# Substitutions in an antibody Fv against a UspA family protein

The target is a nucleotide-binding universal stress UspA family protein from Actinomycetota.

Target sequence: MNEQEHPGPIVVGIDGSVRSVEALRWAADMARLTGAEVHAVTAWEVPVTIMLVPSYTEADYAREARAVLDRAVAEVQESAADVKIEKHLVQQRPALVLGERAENAQMLVLGSHGRGDLPGMHLGSTASYCVHHAPCPVVVVRGRPA

Starting Fv, with VH and VL each numbered sequentially: VH: EVKLEESGGGLVQPGGSMKLSCAASGFPFSDANMDWVRQSPEKGLEWVAEISPKQFGSAIHYAESVKGRFTVSRDDSKSSVYLQMNSLRAEDTGIYYCSGVKFYYWGQGTLVTVSA VL: QVVLTQSPGIMSASPGEKVTITCSASSSVSEMYWFQQKPGTSPKLWIYSTSKLESGVPARFRGSGSGTSYSLTISRMEAEDAATYYCQQRESEEPTFGGGTKLEIK

A model of the two together, with the target as the first chain:
Amino acid sequence: MNEQEHPGPIVVGIDGSVRSVEALRWAADMARLTGAEVHAVTAWEVPVTIMLVPSYTEADYAREARAVLDRAVAEVQESAADVKIEKHLVQQRPALVLGERAENAQMLVLGSHGRGDLPGMHLGSTASYCVHHAPCPVVVVRGRPA
Amino acid sequence: EVKLEESGGGLVQPGGSMKLSCAASGFPFSDANMDWVRQSPEKGLEWVAEISPKQFGSAIHYAESVKGRFTVSRDDSKSSVYLQMNSLRAEDTGIYYCSGVKFYYWGQGTLVTVSA
Amino acid sequence: QVVLTQSPGIMSASPGEKVTITCSASSSVSEMYWFQQKPGTSPKLWIYSTSKLESGVPARFRGSGSGTSYSLTISRMEAEDAATYYCQQRESEEPTFGGGTKLEIK
């Protein structure tokens, strides 16, 4: 393929949940097979509430978001040393960031549920939004039923 | 305005168990990290555990001195955080504070006494 | 874990005296936080990010330092400043506090 570029990255949403780490592990396995890079993306925002203490809330949230991303990647990188995992920390709503990143992605990989999802739902709100709107293939990684 | 109210303290024998509760109001609870901090004359202020905001998966971290014995949890629908304490020791005696938003808000504390 | 050692443990100062409380860290940290606690009350955030005063804290308070050495200074002691002061680091996932400095008015 002359002007043909390689497939875009595999984009993974990381929110610190067990499902998001399993999604990252699945994506790393896929990247090994396809030669793709993995982009591990943690989206975060300071909730715009007038009553939060503004003096250090944004900085504290940023540090927490970094820690979430770093821990998830470190856990997976132990068994995936041969895969390039780029860490991306973005101050924005998760669905918006993932939708934007999906425009140039080979695929978007998500856990079926995040921490805030209700029992009994088949898909969490972020995963459901991305399945309906993402401009690339979406892979939803499910855990085993108890 | 903002209130954090701890409850559940009291006298307990070594090896016993106790569960502390903290009811919060006046701020968006699910958006805040919550911590337990204890205080004793011997050690002063000692951080015990943290549970992160909902957006960060409510991740949990413990002080080394309590790992394996204490369990922190939160119920965002009730704006509450809990500390289950097991295998209690004399050195766990102290006033236990609930604290929120990176140690900005503090409750009044609840006294835990571990004595035979 | 980062151990914070405060000095002195207890001190007295007359009104108008300069007070300096120190906090030494066992390994380098990028920021230090200070709390004030009066008997029968909960700790209050007093100084954040090493040198920034929380709202309502008198301008006679100052925080300074870097690396392993930090301090809280009161330029002119007042009776209302009598309290216990704690330093805190939150560099690692395990926040730690200093042992406290009890400041009394003479």
């Amino acid at each position: 393929m002359n002007e043909q570029e390689h497939p875009g990255p595999i984009v993974v949403g990381i929110d610190g949940s067990v499902r998001s780490v399993e999604a990252l592990r699945w994506a790393a396995d896929m990247a090994r097979l396809t030669g793709a890079e993995v982009h591990a993306v943690t989206a975060w925002e300071v909730p715009v509430t007038i009553m939060l203490v503004p003096s250090y809330t944004e900085a504290d949230y940023a540090r927490e978001a970094r820690a979430v991303l770093d821990r998830a990647v470190a856990e997976v990188q132990e068994s995936a040393a041969d895969v390039k995992i780029e860490k991306h920390l973005v101050q924005q709503r998760p669905a918006l960031v993932l939708g934007e990143r999906a425009e140039n992605a080979q695929m978007l990989v998500l856990g079926s549920h995040g921490r805030g999802d209700l029992p009994g739902m088949h898909l969490g709100s972020t995963a459901s939004y991305c399945v309906h709107h993402a401009p690339c293939p979406v892979v939803v990684v499910r855990g085993r039923p108890a | 305005e903002v209130k954090l109210e701890e409850s559940g303290g009291g006298l307990v024998q070594p090896g016993g168990s106790m569960k502390l509760s903290c009811a919060a109001s006046g701020f968006p609870f699910s958006d805040a990290n919550m911590d337990w901090v204890r205080q004793s004359p011997e050690k002063g202020l000692e951080w015990v555990a943290e549970i992160s905001p909902k957006q960060f998966g409510s991740a949990i971290h413990y002080a080394e001195s309590v790992k394996g014995r204490f369990t922190v949890s939160r119920d965002d629908s009730k704006s509450s955080v809990y500390l289950q304490m097991n295998s209690l020791r004399a050195e766990d005696t102290g006033i236990y504070y609930c604290s929120g938003v990176k140690f900005y808000y503090w409750g009044q504390g609840t006294l835990v006494t571990v004595s035979a | 874990q980062v151990v914070l050692t405060q000095s002195p443990g207890i001190m007295s100062a007359s009104p108008g005296e300069k007070v300096t409380i120190t906090c030494s860290a066992s390994s380098s940290v990028s920021e230090m936080y200070w709390f004030q606690q009066k008997p029968g009350t909960s700790p209050k955030l007093w100084i954040y990010s090493t040198s920034k005063l929380e709202s309502g804290v008198p301008a006679r308070f100052r925080g300074s330092g870097s690396g392993t050495s930090y301090s809280l200074t009161i330029s002119r002691m007042e009776a209302e400043d009598a309290a216990t002061y704690y330093c805190q680091q939150r560099e690692s996932e395990e926040p730690t506090f200093g042992g406290g400095t009890k400041l009394e008015i003479k």

Every structure here, and every gain, loss or tie, is estimated by computation rather than measured.

## 1. VH A32I and S58V

The first design combines VH A32I in CDR-H1 with VH S58V in CDR-H2 and is a poorer predicted binder than the starting Fv, which remains the incumbent. Neither original residue touches the target consistently, and the variant cannot be placed reliably, so contacts do not explain the loss. The bulkier, β-branched side chains may disturb their own loops.

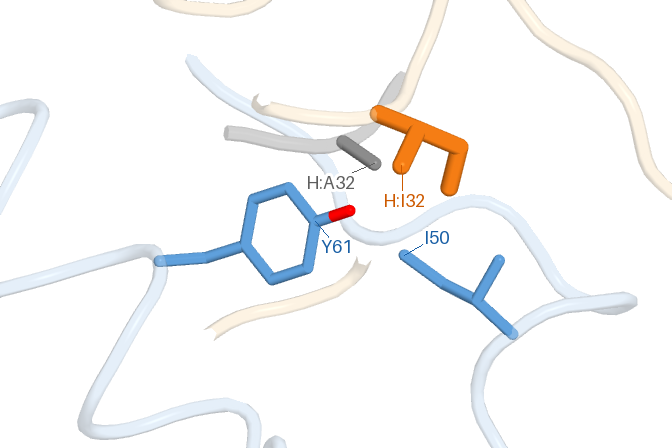
VH A32I near target Ile50 and Tyr61, with the old side chain gray, the new one orange and target residues blue. The close-ups each come from a single predicted structure, whose polar contacts are dashed; the text counts only contacts that most of the models share.

## 2. VH N33S, P53S and G57N

Together, VH N33S, P53S and G57N give a better predicted binder, which becomes the incumbent. In CDR-H2, VH Gly57 offers only a backbone hydrogen bond to target Asp15. Asparagine instead bonds to the backbone of target Gly16 and rests against Gly16 and Ser17, a plausible role for an amide beside a loop.

VH Ser33 grazes target Tyr56 and Glu64, while VH Ser53 loses proline's faint contact with target Tyr61. VH Asp31 also trades a hydrogen bond to target Tyr61 for one to Thr49. No single substitution can be credited.

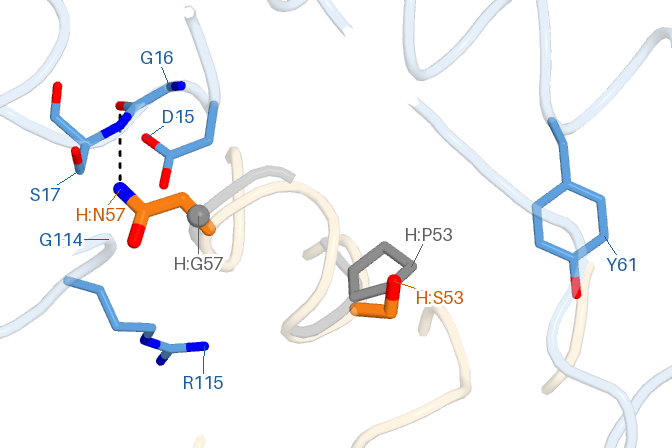
VH G57N and P53S with target Asp15, Gly16, Ser17 and Tyr61.

## 3. VH F56L and V101L, VL Y33H and Y48L

With VH F56L and V101L plus VL Y33H and Y48L, the Fv is a much poorer predicted binder. In the incumbent, VH Phe56 nestles among target Trp44, Tyr61, Glu64, Ala65 and Val68, and VH Val101 meets target Ile50, Val53 and Tyr56. Leucine preserves hydrophobicity but changes shape, which may spoil either fit. The variant has no dependable binding geometry to confirm this.

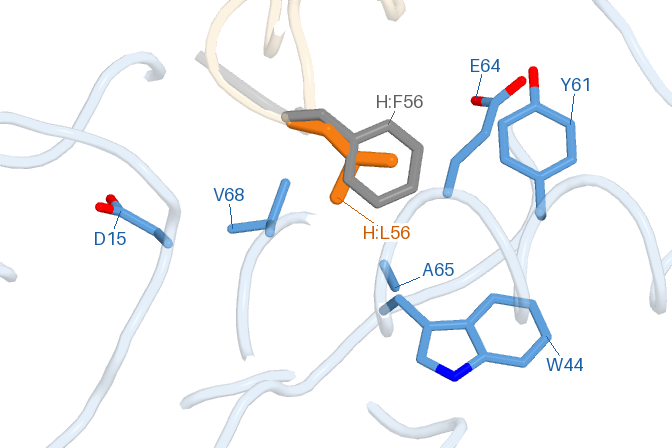
VH F56L with target Trp44, Tyr61, Glu64, Ala65 and Val68.

## 4. VH A32G and Q55M

Pairing VH A32G with Q55M yields a poorer predicted binder. VH Gln55 lies against target Trp44 and hydrogen-bonds to the backbone of Glu45. Methionine touches target Glu45 and Pro47, but its side chain cannot donate that bond. VH Gly32 gives up a marginal contact with target Ile50 and may loosen CDR-H1, so either substitution could be responsible.

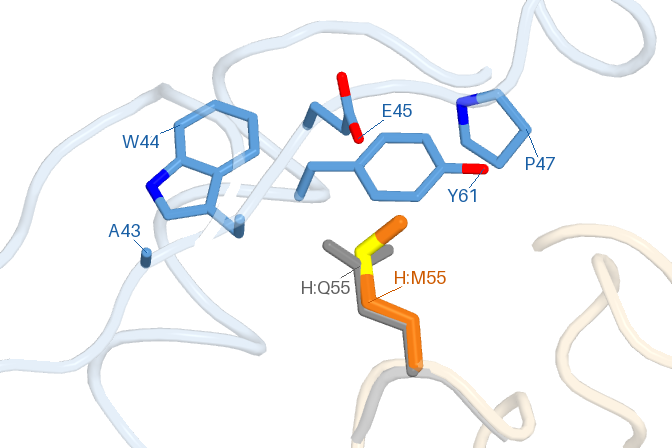
VH Q55M with target Trp44, Glu45 and Pro47.

## 5. VH F56Y and N57S, VL Y48N and R90E

This design carries VH F56Y and N57S with VL Y48N and R90E, and is a far poorer predicted binder. All four original residues contact the target: besides the CDR-H2 pair, VL Tyr48 leans on target Pro54 and Ser55, and VL Arg90 bonds to the latter's backbone. The replacements' contacts are uncertain, though the added hydroxyl at VH 56 could be awkward in a largely nonpolar patch.

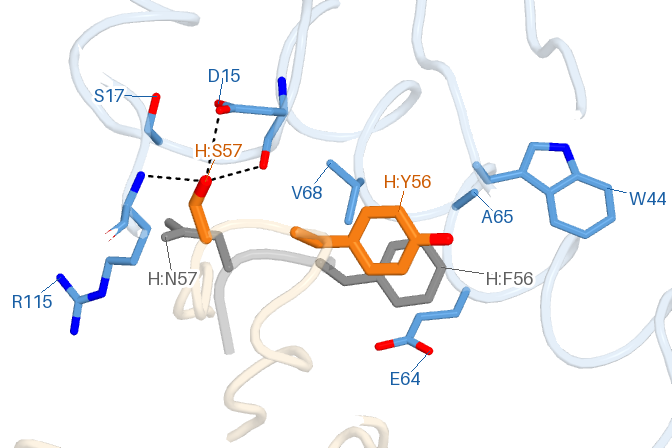
VH F56Y and N57S with target Asp15, Ser17, Trp44, Glu64 and Val68.

## 6. VH K54L and Q55M

VH K54L and Q55M make a much poorer predicted binder. VH position 54 only brushes target Arg115, whether lysine or leucine. VH Met55 again forfeits the bond to target Glu45, here meeting Pro47 and bonding through its backbone to Arg115. VH Phe56 loses target Trp44 and VH Asn57 loses its packing against target Ser17, suggesting that the disturbance spreads along CDR-H2.

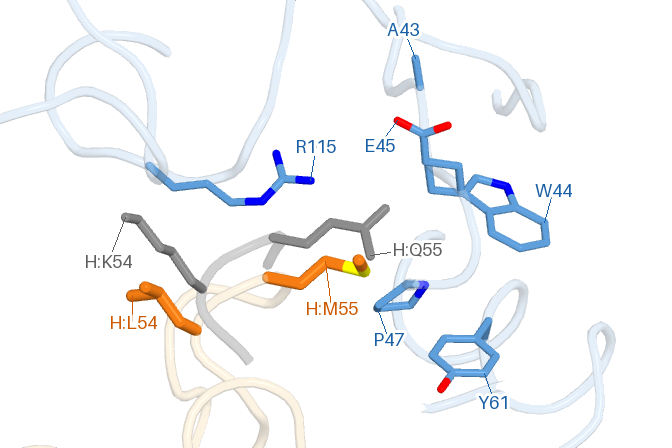
VH Q55M and K54L with target Trp44, Glu45, Pro47 and Arg115.

## 7. VH D31Y, S52N and Q55N, VL Y48I

Introducing VH D31Y, S52N and Q55N alongside VL Y48I produces a far poorer predicted binder. In the incumbent, VH Asp31 fits against target Pro47 and Ile50 and hydrogen-bonds to Thr49. Tyrosine may be too large there, and VH Asn55 too short to reach the backbone of target Glu45. Both ideas are tentative because the model settles on no clear arrangement.

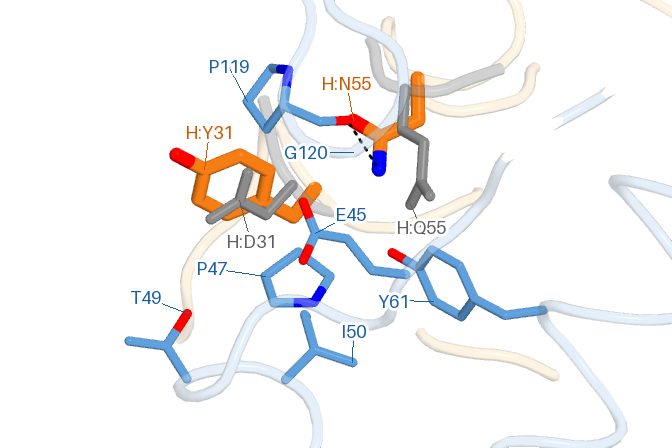
VH D31Y and Q55N with target Glu45, Pro47, Thr49 and Ile50.

## 8. VH P28N, S52T, F56L and S58I

The design with VH P28N, S52T, F56L and S58I is a much poorer predicted binder. VH Leu56 keeps most of phenylalanine's partners but misses target Trp44. VH Asn28 only skims target Thr49, where proline sits against both Thr49 and Ile50, and VH Ile58 replaces a hydrogen bond to target Arg115 with packing. New contacts elsewhere, including VH Gln55 with target Tyr61, apparently fail to compensate.

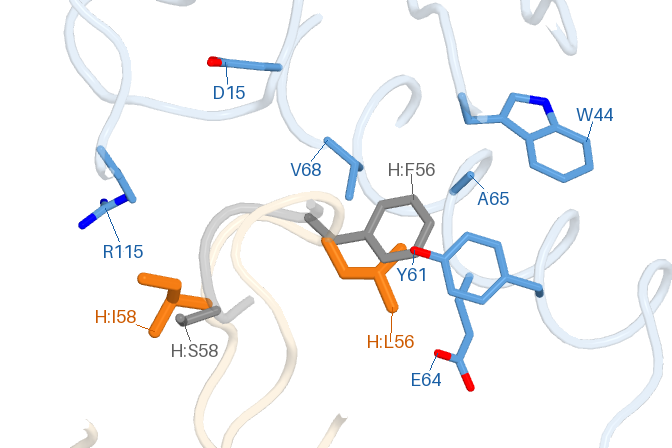
VH F56L and S58I with target Trp44, Tyr61, Val68 and Arg115.

## 9. VH S33N and V101Y

Reverting with VH S33N while adding VH V101Y gives a comparable predicted binder, so design 2 stays the incumbent. In CDR-H3, VH Tyr101 retains target Val53 and Tyr56 and exchanges contact with Ile50 for a hydrogen bond to Thr49. VH Asn33 meets target Glu64 and VH Asn57 bonds to target Asp15, but VH Phe56 loses target Tyr61. The gains and losses may cancel.

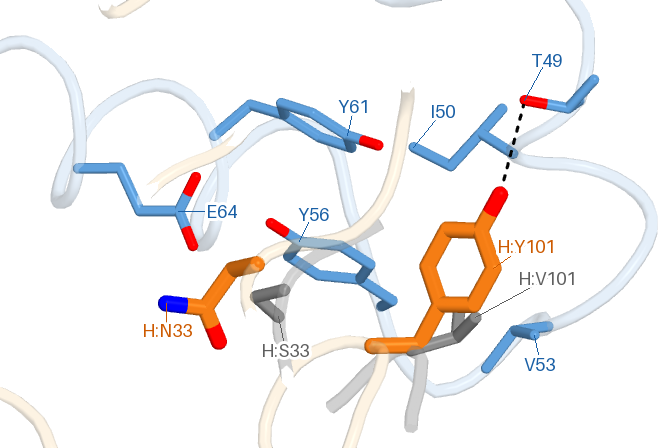
VH V101Y and S33N with target Thr49, Val53, Tyr56 and Glu64.

## 10. VH F56Q and V101P, VL Y33R

VH F56Q and V101P, combined with VL Y33R, leave the Fv a far poorer predicted binder. No trustworthy complex emerges, so only general chemistry offers a guide. Glutamine removes the ring that faces target Trp44 and Tyr61, and proline constrains the CDR-H3 backbone. VL Tyr33 has only glancing contacts with target Ser55 and Asp60, making arginine's effect harder to judge.

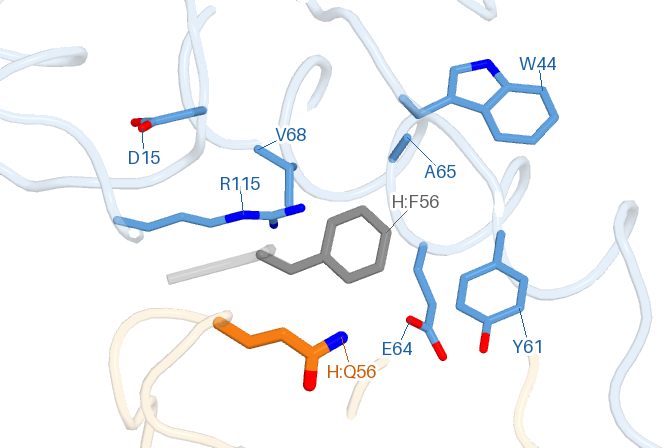
VH F56Q with target Trp44, Tyr61, Ala65 and Val68.

## 11. VH V101A, VL S49L

The pair VH V101A and VL S49L gives a better predicted binder, and both are carried forward. VH Ala101 lets go of target Ile50 but keeps Val53 and Tyr56, while VL position 49 grazes target Thr57 before and after. The new hydrogen bonds lie elsewhere, from VH Ser33 to target Tyr56 and from the VH Asp31 backbone to target Tyr61. Perhaps the smaller alanine lets CDR-H1 settle closer.

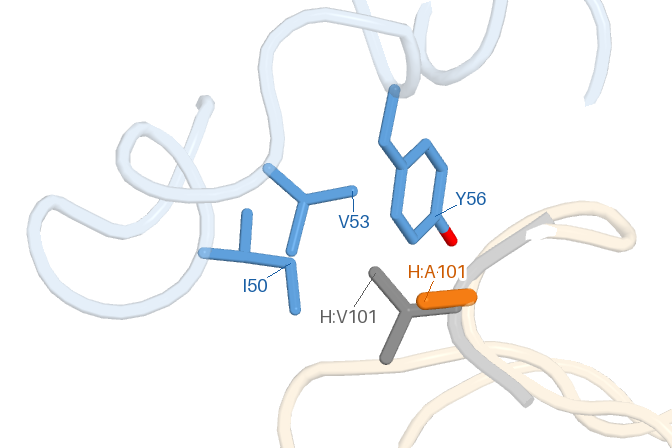
VH V101A with target Ile50, Val53 and Tyr56.

## 12. VH E50W, VL R90D

Adding VH E50W and VL R90D to the new incumbent makes it a poorer predicted binder. Tryptophan removes a negative charge near target Glu64 but finds no lasting partner. VL Asp90 forms a salt bridge with target Arg63, at the price of sitting near the like-charged target Asp60. VH Lys102 also loses its salt bridge to target Glu64, so the net electrostatic change may be unfavorable.

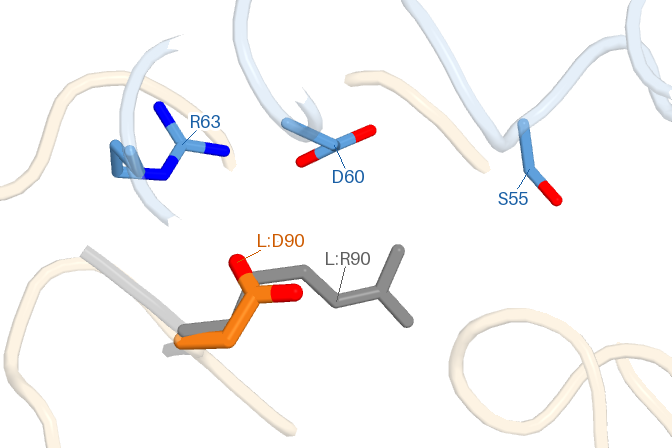
VL R90D with target Ser55, Asp60 and Arg63.

## 13. VH E50W and Q55M, VL Y48R and R90D

When VH E50W and VL R90D are joined by VH Q55M and VL Y48R, the result is a better predicted binder and the next incumbent. The Fv shifts on the target. VH Trp50 now lies against target Ala67, Val68 and Arg71, and VH Met55 against target Trp44.

In the framework, VL Arg48 replaces tyrosine's packing with a hydrogen bond to the target Ser55 backbone and a salt bridge to target Asp60. VL Asp90 pairs with target Arg63, so these two opposite charges on the target helix each have a partner. Three of the four substitutions appear in earlier losing designs, suggesting that their value depends on their companions and the binding orientation.

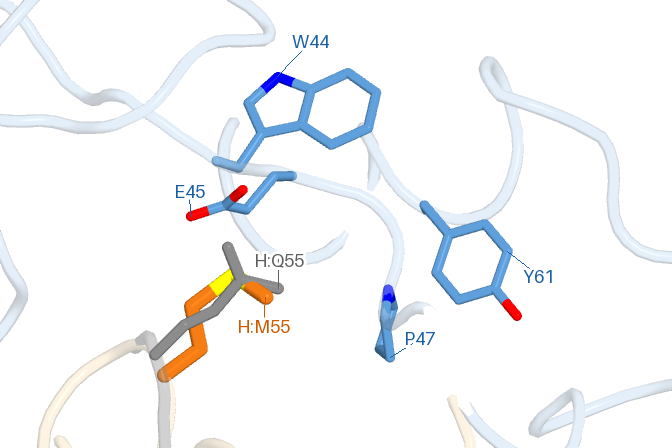
VH Q55M with target Trp44, Glu45, Pro47 and Tyr61.

## 14. VH Y104N, VL E54A and P95I

With VH Y104N and VL E54A and P95I, the design is a better predicted binder and replaces the incumbent. VH Tyr104 touches target Val53 and Tyr56 and bonds to Asp60. The shorter asparagine keeps target Val53 and engages Ser55, including a hydrogen bond to that loop's backbone.

Both VL positions remain peripheral, 54 near target Ser55 and 95 near target Arg71. CDR-H1 exchanges contacts with target Leu52 for Thr49, Ile50 and Val53. The gain cannot be apportioned among the three substitutions.

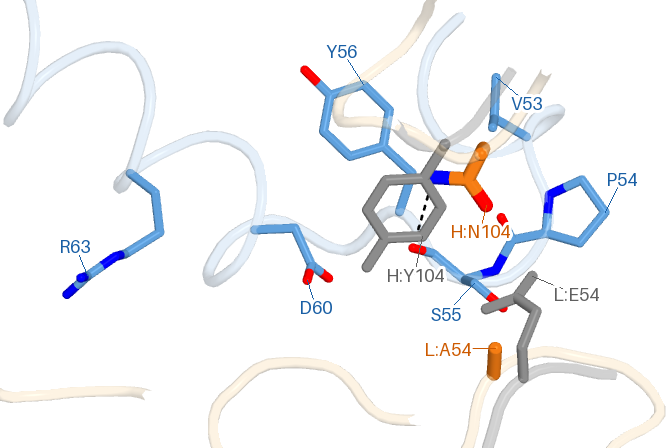
VH Y104N and VL E54A with target Val53, Ser55, Tyr56 and Asp60.

## 15. VH S33G, S52F and Y105W, VL E93D

Combining VH S33G, S52F and Y105W with VL E93D gives a much poorer predicted binder. VH Phe52 gains contact with target Glu64, Ala67 and Val68, but the Fv moves: VH Trp50 loses target Val68, and VH Met55 loses target Trp44. The new ring may displace useful neighbors. VL Asp93 lacks glutamate's contacts with target Arg71 and Ala74, and VH Trp105 merely retains target Val53.

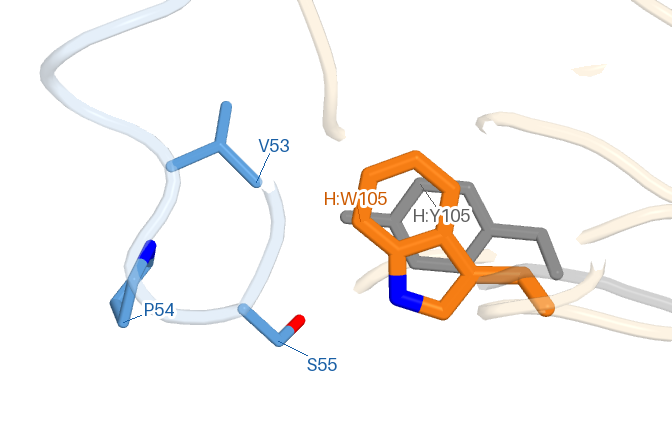
VH Y105W with target Val53, Pro54 and Ser55.

## 16. VH P28T, S53L and K102F

VH P28T, S53L and K102F result in a poorer predicted binder. VH Leu53 still touches target Tyr61 and Glu64 but lacks serine's hydrogen bonds to them. VH Phe102 meets target Arg63 and Glu64, dropping Tyr56 and removing a positive charge near acidic residues. VH Thr28 swaps contact with target Thr49 and Val53 for a bond to the Met51 backbone. Added nonpolar surface seems not to repay the lost interactions.

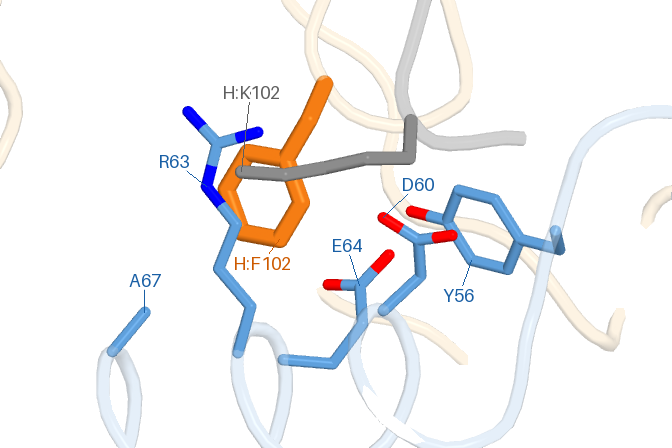
VH K102F with target Tyr56, Asp60, Arg63 and Glu64.

## The resulting Fv

Design 14 is the best overall, a far better predicted binder than the starting Fv, with a confidently modelled interface. It carries VH N33S, E50W, P53S, Q55M, G57N, V101A and Y104N, and VL Y48R, S49L, E54A, R90D and P95I.

Final sequence: VH: EVKLEESGGGLVQPGGSMKLSCAASGFPFSDASMDWVRQSPEKGLEWVAWISSKMFNSAIHYAESVKGRFTVSRDDSKSSVYLQMNSLRAEDTGIYYCSGAKFNYWGQGTLVTVSA VL: QVVLTQSPGIMSASPGEKVTITCSASSSVSEMYWFQQKPGTSPKLWIRLTSKLASGVPARFRGSGSGTSYSLTISRMEAEDAATYYCQQDESEEITFGGGTKLEIK

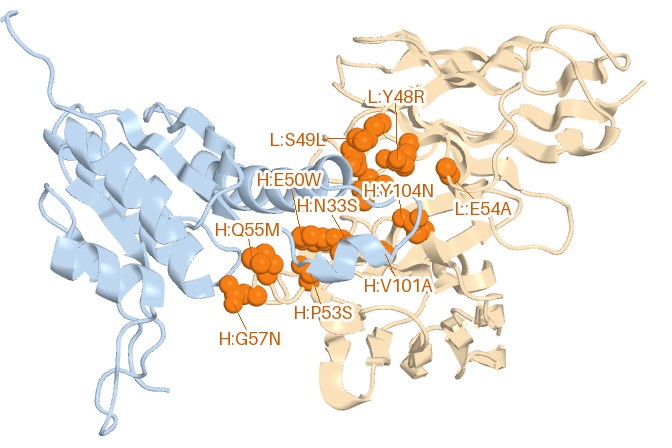
The whole final complex, with the target pale blue, the binder pale orange and side chains that differ from the start as orange spheres.

## What this target wants from a binder

The predictions favor a hydrophobic center in CDR-H2. VH Phe56 spans target Trp44 and the helical face from Tyr61 to Val68, supported in the final orientation by VH Trp50 and Met55. Around it, they favor compact hydrogen-bonding residues: VH Asp31 for target Thr49, VH Ser53 for target Tyr61 and Glu64, VH Asn57 for target Asp15, and VH Asn104 for the target Ser55 backbone. VH Pro28 and Ala101 add small nonpolar contacts, although tyrosine is tolerated at 101 in one design.

In VL, the models favor complementary charges, with Arg48 opposite target Asp60, Asp90 opposite target Arg63, and Glu91 opposite target Arg66.

The predictions argue against replacing VH Phe56, since every design that does so fares far worse, though none changes it alone. They also caution against bulky residues at VH 52 and 53, and β-branched ones at VH 58. VH Trp50, VH Met55 and VL Asp90 appear in improved designs only together and with VL Arg48, so the four are best treated as a set.